# Mutational analysis of a minibinder against a *Kaistella daneshvariae* pyrophosphokinase

Target, 2-amino-4-hydroxy-6-hydroxymethyldihydropteridine pyrophosphokinase: MSQHEATLLLGSNLGDKENNINSAIRLLEEQIGTIIARTEIIATEPVEFDSKNFFCNIAIVIKTQYSPVSLLKRLKALEKSMGRSTDTSVSKIYEDRIIDIDVIFFDKISFYSTELIIPHEKHLHQREFSRQLLDELMNIKKQ

Starting binder, 94 residues: NLYQEIKVEGFVLFVDAERKGDKYDVDIFLAKIEDIEIESVELSRADGSKKRKFENASQVLEPGDYKVTVDYKKDGKKNSLEIPFNLNALDEDQ

Structure prediction before any mutation:
Amino acid sequence: MSQHEATLLLGSNLGDKENNINSAIRLLEEQIGTIIARTEIIATEPVEFDSKNFFCNIAIVIKTQYSPVSLLKRLKALEKSMGRSTDTSVSKIYEDRIIDIDVIFFDKISFYSTELIIPHEKHLHQREFSRQLLDELMNIKKQ
Amino acid sequence: NLYQEIKVEGFVLFVDAERKGDKYDVDIFLAKIEDIEIESVELSRADGSKKRKFENASQVLEPGDYKVTVDYKKDGKKNSLEIPFNLNALDEDQ
């Protein structure tokens, strides 16, 4: 079976944020793949939005057998199972989320579709907290 | 289910197919490993028949041999590549 390496960014700004992240990680390991590296969980301020809730974020690397699109489908199902059921179609308004999981890298590929863009340009180029976590993750992998 | 991952010349073709009766529900996706400019992508039978524009999408395909033809530009030079895949695991194992 094929083995792939995916870099994921997890975030939560609703409820028990660290518990939400830890629960998502447990579900990831049960259903999707093996965690092979992770950062610490950090708290970040939503300075670009008028959200009153802070985020907790973590970056992780998993090994998975799934293709990029199959991985995305499974991650979205995981989010839904944890209560991300709000369908804000065409919404440009930032909403509080129990859990949000983004794919940042998948192996060394580039992939573009309407639902999935890898590498994830906004996290790489527009979000300082994401770059901080990704840098920390890179240092961990060097050991 | 049939899963194929074909790496050729800076591309990876992912093919994930599920048998549905006498046909397959197929997710086909072309990805780049290198920074190259794709000019066109075409899906066809292996013999070149039933050509159509390729899209990263789900679709229904009959059993048989297929290819994805990629026209691309690298370092200012035009190139063409064919990536074969098949939907031929049609007999059930005992």

The site comprised target H4 on a strand, the helical residues P68, V69, S70, L72 and K73, and the loop residues S2, S67, K108, I109, S110, F111, S113 and E115. All structures and binding effects described here came from computation, not measurement.

The starting binder met the target through three strands. On the first, Y3 hydrogen-bonded to target H4, and E5 to S2 and H4. On the second, F14 lay against target S67, P68 and I109. On the third, D27 formed a salt bridge with target K73, F29 rested on V69 and F111, A31 on I109 and F111, and K32 both touched S110 and shared a backbone hydrogen bond with it.

In each round, a script mutated the best binder so far, termed the incumbent.

## Round 1: F14→V + K32→Y + N56→D

The F14→V + K32→Y + N56→D variant was predicted to bind far more weakly than the incumbent, and no reliable pose emerged. Valine removed the ring that had covered target S67, P68 and I109, tyrosine added bulk beside S110, and aspartate charged a loop position that had only grazed F111 and Y112. Their contributions could not be separated, and the starting design was retained.

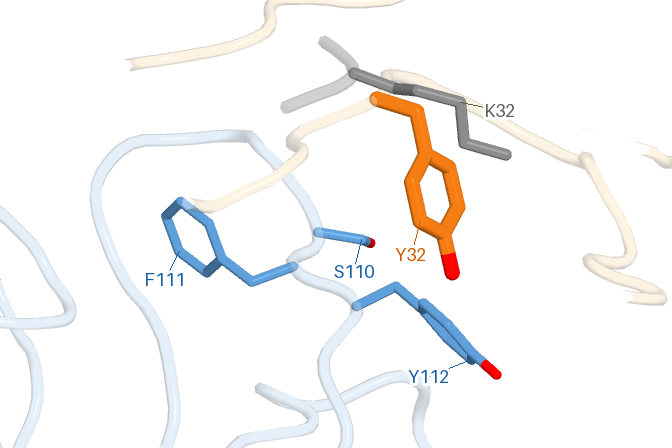
K32→Y near target S110, F111 and Y112, with the old side chain gray, the new one orange and target residues blue. Only one of the repeated predictions is pictured each time, with dashes for its possible hydrogen bonds; some don't hold up in repeat predictions, and the text doesn't count them.

## Round 2: F29→Y

With F29→Y, predicted binding improved. Tyrosine preserved the ring's contact with target V69 and F111 and added a hydroxyl, though this made no evident hydrogen bond. Elsewhere, binder N56 settled against target S113, while Y3 lost its bond to H4. These changes did not clearly explain the gain. The variant became the incumbent.

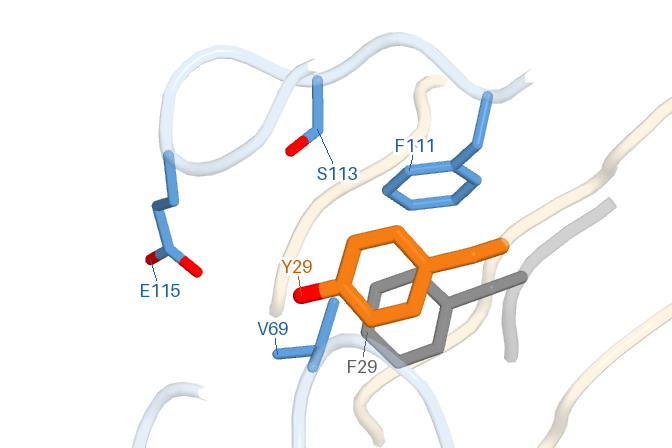
F29→Y with target V69, F111, S113 and E115.

## Round 3: K32→S

K32→S sharply decreased computed affinity and was discarded. The lysine's hydrogen bond to target S110 ran between backbones, so serine could in principle have kept it, yet the variant could not be placed with confidence. The longer side chain may have helped position the third strand.

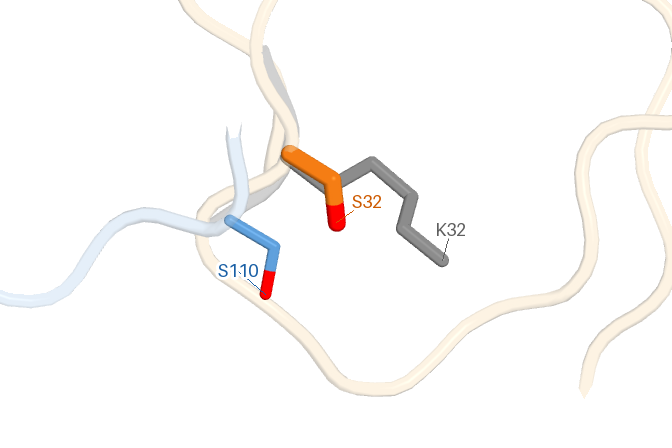
K32→S beside target S110.

## Round 4: D16→G

D16→G yielded a binder expected to grip far less firmly than the incumbent, and it was dropped. The aspartate had only brushed target S67 and S70, too little to explain why no dependable pose remained. Glycine favors β-structure poorly and may have loosened the second strand, which also carried F14.

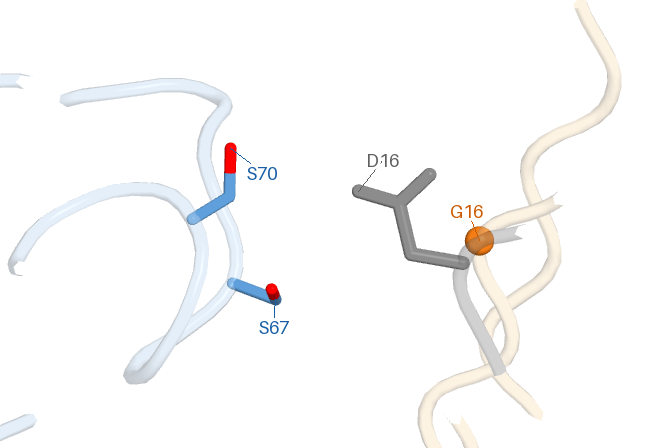
D16→G near target S67 and S70.

## Round 5: S49→T

The S49→T variant and the incumbent were predicted to bind about equally, so serine stayed. Neither residue at this loop position made lasting contact with the target. Binder N56 lost its contact with target S113 at no apparent cost.

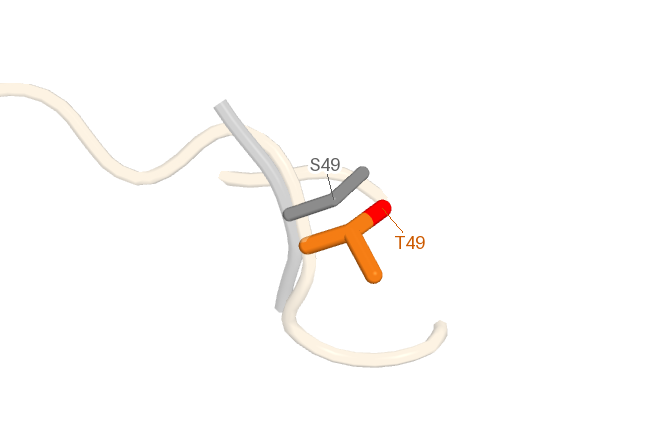
S49→T, with no target residue close enough to draw.

## Round 6: Y29→W

For Y29→W, predicted binding deteriorated severely, leaving no credible pose. Phenylalanine and tyrosine had both fitted against target V69 and F111, so the larger indole probably exceeded the space available there. Tyrosine was kept.

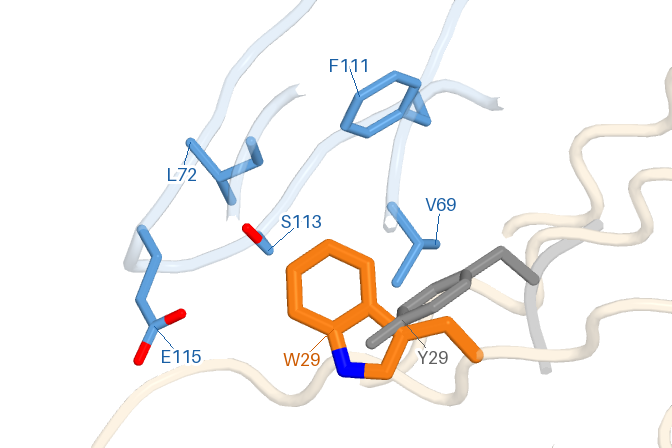
Y29→W with target V69, L72, F111, S113 and E115.

## Round 7: I33→R

With I33→R, computed affinity roughly matched the incumbent's. Both side chains merely skimmed target K108 and I109 from a binder loop, suggesting a peripheral position indifferent to the added charge. The contact between binder N56 and target S113 again disappeared. The mutation was not adopted.

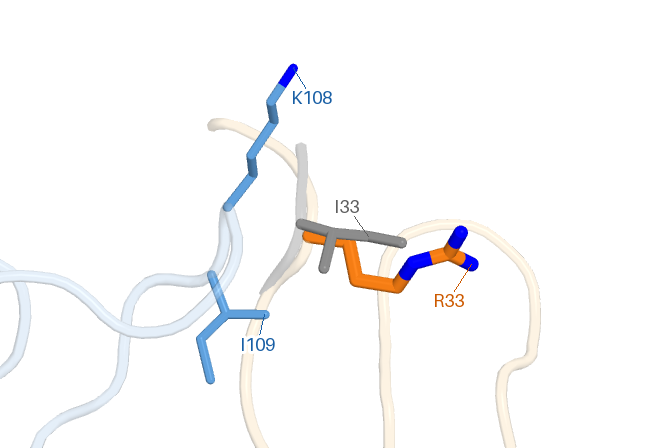
I33→R near target K108 and I109.

## Round 8: V26→A + I28→V + E92→V

V26→A + I28→V + E92→V produced a binder predicted to hold the target more firmly. None of these positions engaged the target consistently, before or after. Smaller side chains at 26 and 28 may have adjusted the third strand around D27 and Y29, but the loop mutation at 92 could also have contributed. All three were carried forward.

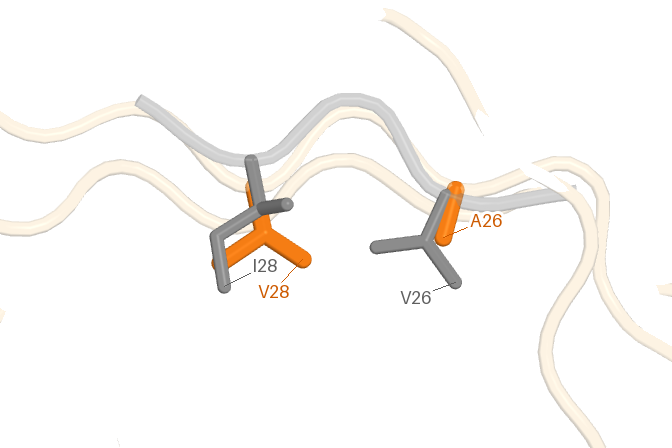
V26→A and I28→V, with no target residue within drawing range.

## Round 9: D27→E + Y29→R + A31→L

The D27→E + Y29→R + A31→L variant was modelled as a far weaker binder and was rejected, having no trustworthy pose. It lengthened the acid paired with target K73, put a charge where a ring had covered V69 and F111, and enlarged the small residue against I109 and F111. Any of these could have disrupted the third strand's fit.

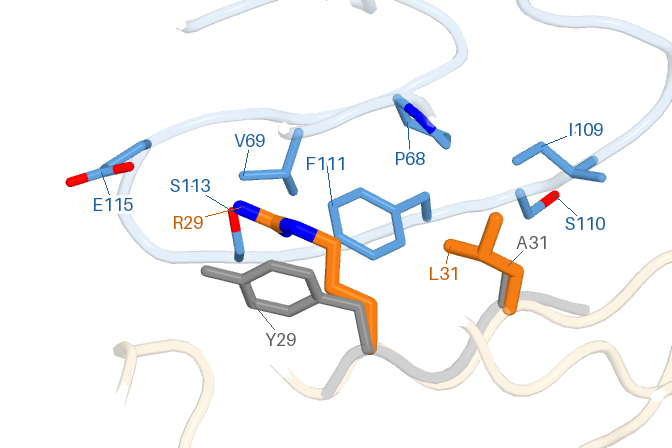
A31→L and Y29→R, laid onto the earlier pose, with target P68, V69, I109, S110, F111, S113 and E115.

## Round 10: Y24→L + Y29→F + N56→D

Predicted binding worsened with Y24→L + Y29→F + N56→D, and the incumbent stood. Binder N56 had hydrogen-bonded to the backbone of target Y112 and touched S113; aspartate lost these contacts and sat near the like-charged E115, a plausible penalty. Phenylalanine kept target V69 and F111 and also reached S67 and P68, while binder Y3 regained its bond to H4. Position 24 had no stable target contact in either form. No single mutation could be blamed.

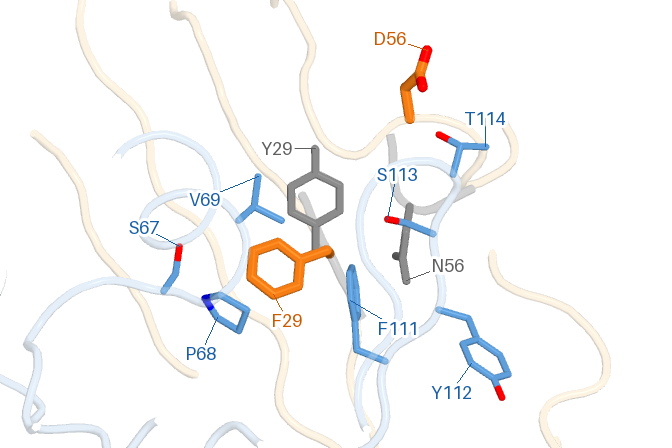
Y29→F and N56→D with target S67, P68, V69, F111, Y112, S113 and T114.

## Round 11: A57→W

A57→W greatly increased computed affinity, and the variant became the incumbent. Alanine in this loop had made no sustained target contact, whereas tryptophan lay against V69, F111 and E115. The indole probably buried more of the hydrophobic patch already engaged by binder Y29.

Y29 itself gained contact with target P68 and hydrogen bonds to S67 and the V69 backbone. These gains apparently outweighed the loss of binder N56's contacts with target Y112 and S113, and of K32's packing against S110.

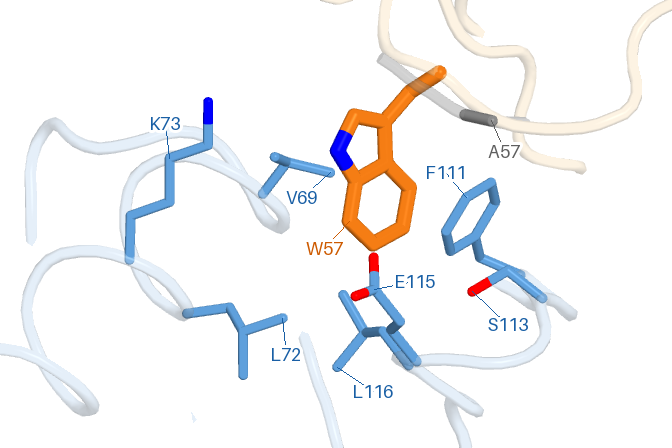
A57→W with target V69, L72, K73, F111, S113, E115 and L116.

## Round 12: Y24→L

Y24→L alone gave a binder expected to grip far less firmly, and tyrosine was retained. Neither residue persistently touched the target, so contacts offered no explanation; the ring may have supported the binder's own fold. This mutation might also have contributed to the decline in round 10, although the background differed.

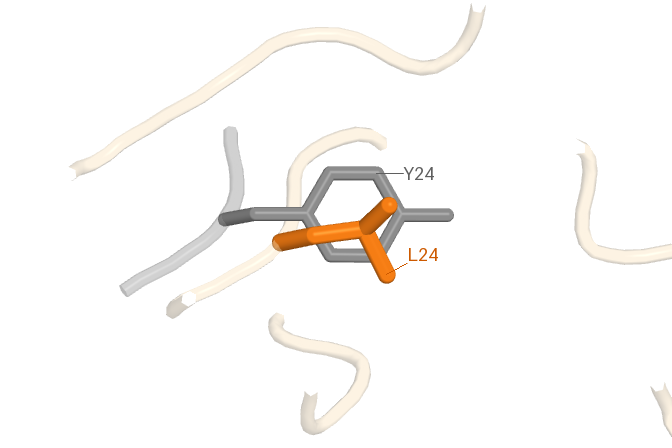
Y24→L, with no target residue near enough to show.

## Round 13: K50→D

The K50→D variant was predicted to bind about as well as the incumbent and was not kept. This loop position had no regular target partner with either side chain, which probably explains why reversing its charge mattered so little.

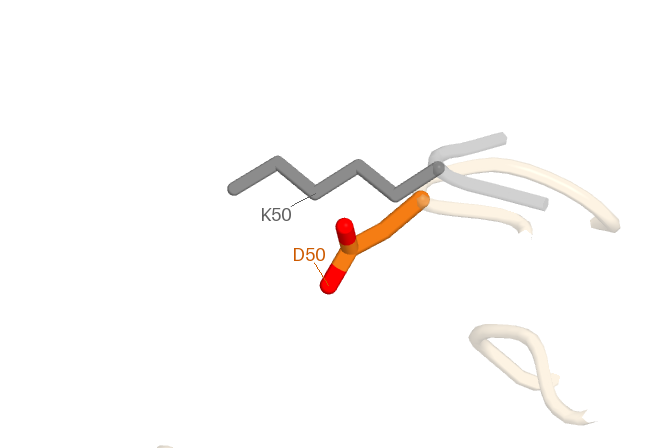
K50→D, with no target residue in drawing range.

## Round 14: L30→E

For L30→E, modelled binding deteriorated, and leucine stayed. Both residues made only marginal contact with target F111. Because neighboring side chains on a strand point in opposite directions, position 30 probably faced away from Y29 and A31, where a charge may have disturbed packing within the binder.

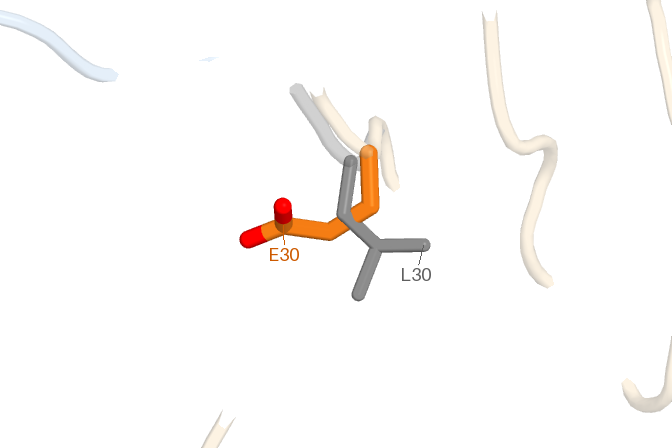
L30→E, with no target residue close enough to include.

## Round 15: S40→K

S40→K left computed affinity essentially level with the incumbent's and was not taken forward. On the fourth strand, neither serine nor the longer, positively charged lysine found a steady partner on the target.

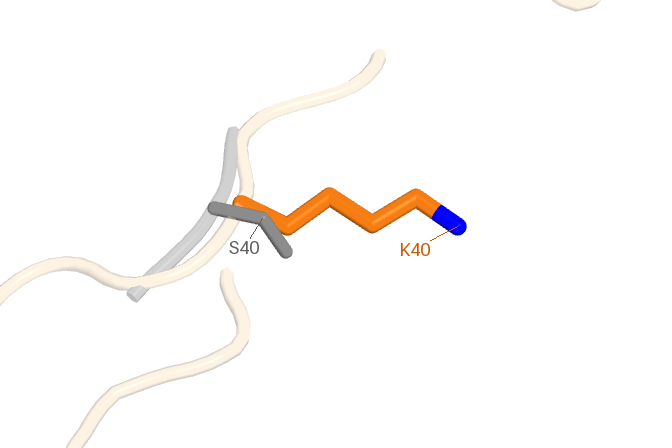
S40→K, with no target residue near enough to draw.

## Round 16: N1→S

N1→S yielded a binder predicted to grip about as firmly as before, and asparagine remained. Exchanging one small polar residue for another at the N-terminus neither made nor broke any lasting target contact.

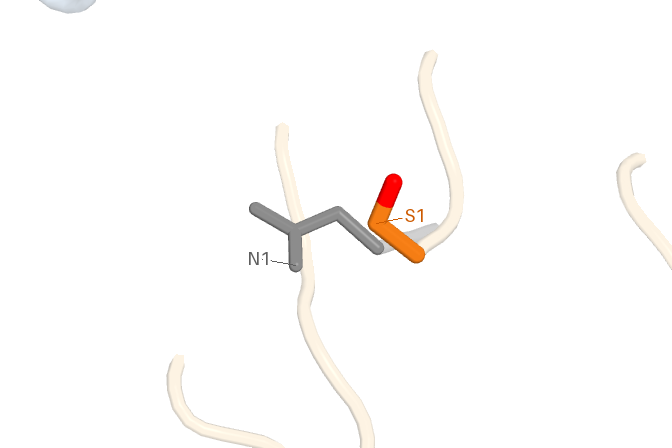
N1→S, with no target residue close enough to show.

## Round 17: Y3→W + D27→E + L30→R

The Y3→W + D27→E + L30→R variant was predicted to bind far more weakly, lacked a convincing pose and was discarded. Tryptophan enlarged the ring resting on target S67, glutamate lengthened the partner of K73, and arginine charged a position that had grazed F111. Both variants containing D27→E fared badly, but neither isolated it.

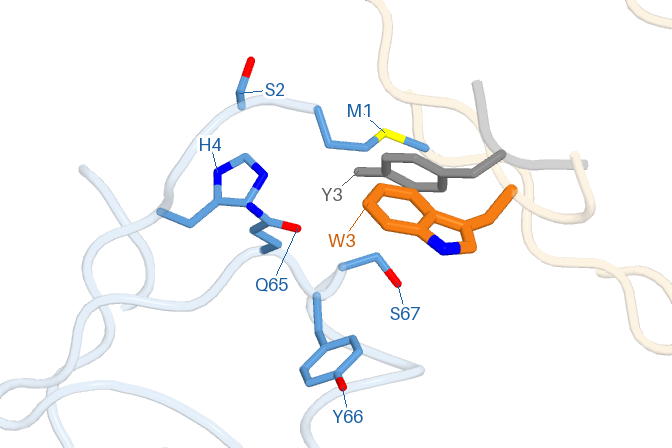
Y3→W with target M1, S2, H4, Q65, Y66 and S67.

## Round 18: A31→K

With A31→K, predicted binding deteriorated markedly, and alanine was kept. Lysine gave up the contacts with target I109 and F111 and instead lay against D107, forming a salt bridge as the pose shifted. Binder Y3 moved from target S67 to M1, F14 moved from S67 to H4, D16 gained a hydrogen bond to S70, and E5 lost its bond to H4. The long, charged side chain probably could not fit where alanine had, and the new salt bridge did not compensate.

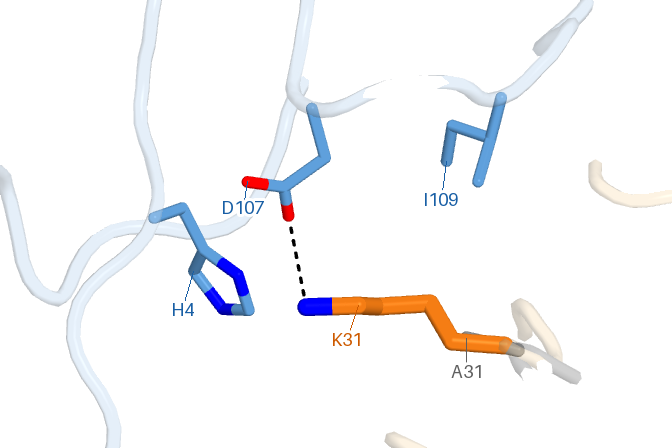
A31→K, with the old binder laid onto the new pose, near target H4, D107 and I109.

## Round 19: A89→L

With A89→L, computed affinity was comparable to the incumbent's, so alanine stayed. Neither residue in this C-terminal loop engaged the target stably, and the added hydrophobic bulk brought no evident benefit.

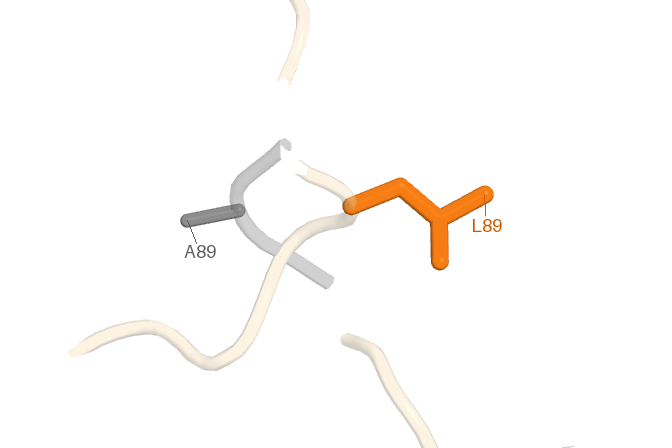
A89→L, with no target residue within range to draw.

## The resulting design

The best design came from round 11 and carried V26→A + I28→V + F29→Y + A57→W + E92→V. It was predicted to bind far better than the starting design, with a confidently modelled interface.

Its sequence was: NLYQEIKVEGFVLFVDAERKGDKYDADVYLAKIEDIEIESVELSRADGSKKRKFENWSQVLEPGDYKVTVDYKKDGKKNSLEIPFNLNALDVDQ

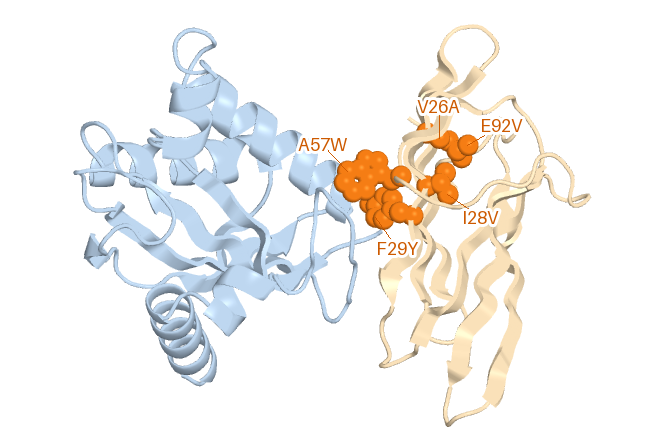
The final complex, with the target pale blue, the binder pale orange and side chains that differ from the start as orange spheres.

## What the target wants from a binder

The predictions favored aromatic coverage of target V69 and F111, from tyrosine at binder position 29 and tryptophan at 57. The tyrosine also hydrogen-bonded to target S67 and the V69 backbone. Beside it, they favored a small alanine at 31 against target I109 and F111, and lysine at 32, whose backbone paired with S110.

Around this center, binder Y3 rested on target S67, F14 lay on S67 and P68, E5 hydrogen-bonded to S2 and H4, and D27 paired with K73. These aromatic and acidic residues persisted, although none was mutated alone.

The predictions disfavored tryptophan at binder position 29, lysine at 31 and serine at 32, and gave tentative reason to avoid an acid at 56, near target E115. They also favored keeping D16, Y24 and L30, whose replacement was costly despite little or no target contact. The substitutions tried at 1, 33, 40, 49, 50 and 89 made little predicted difference.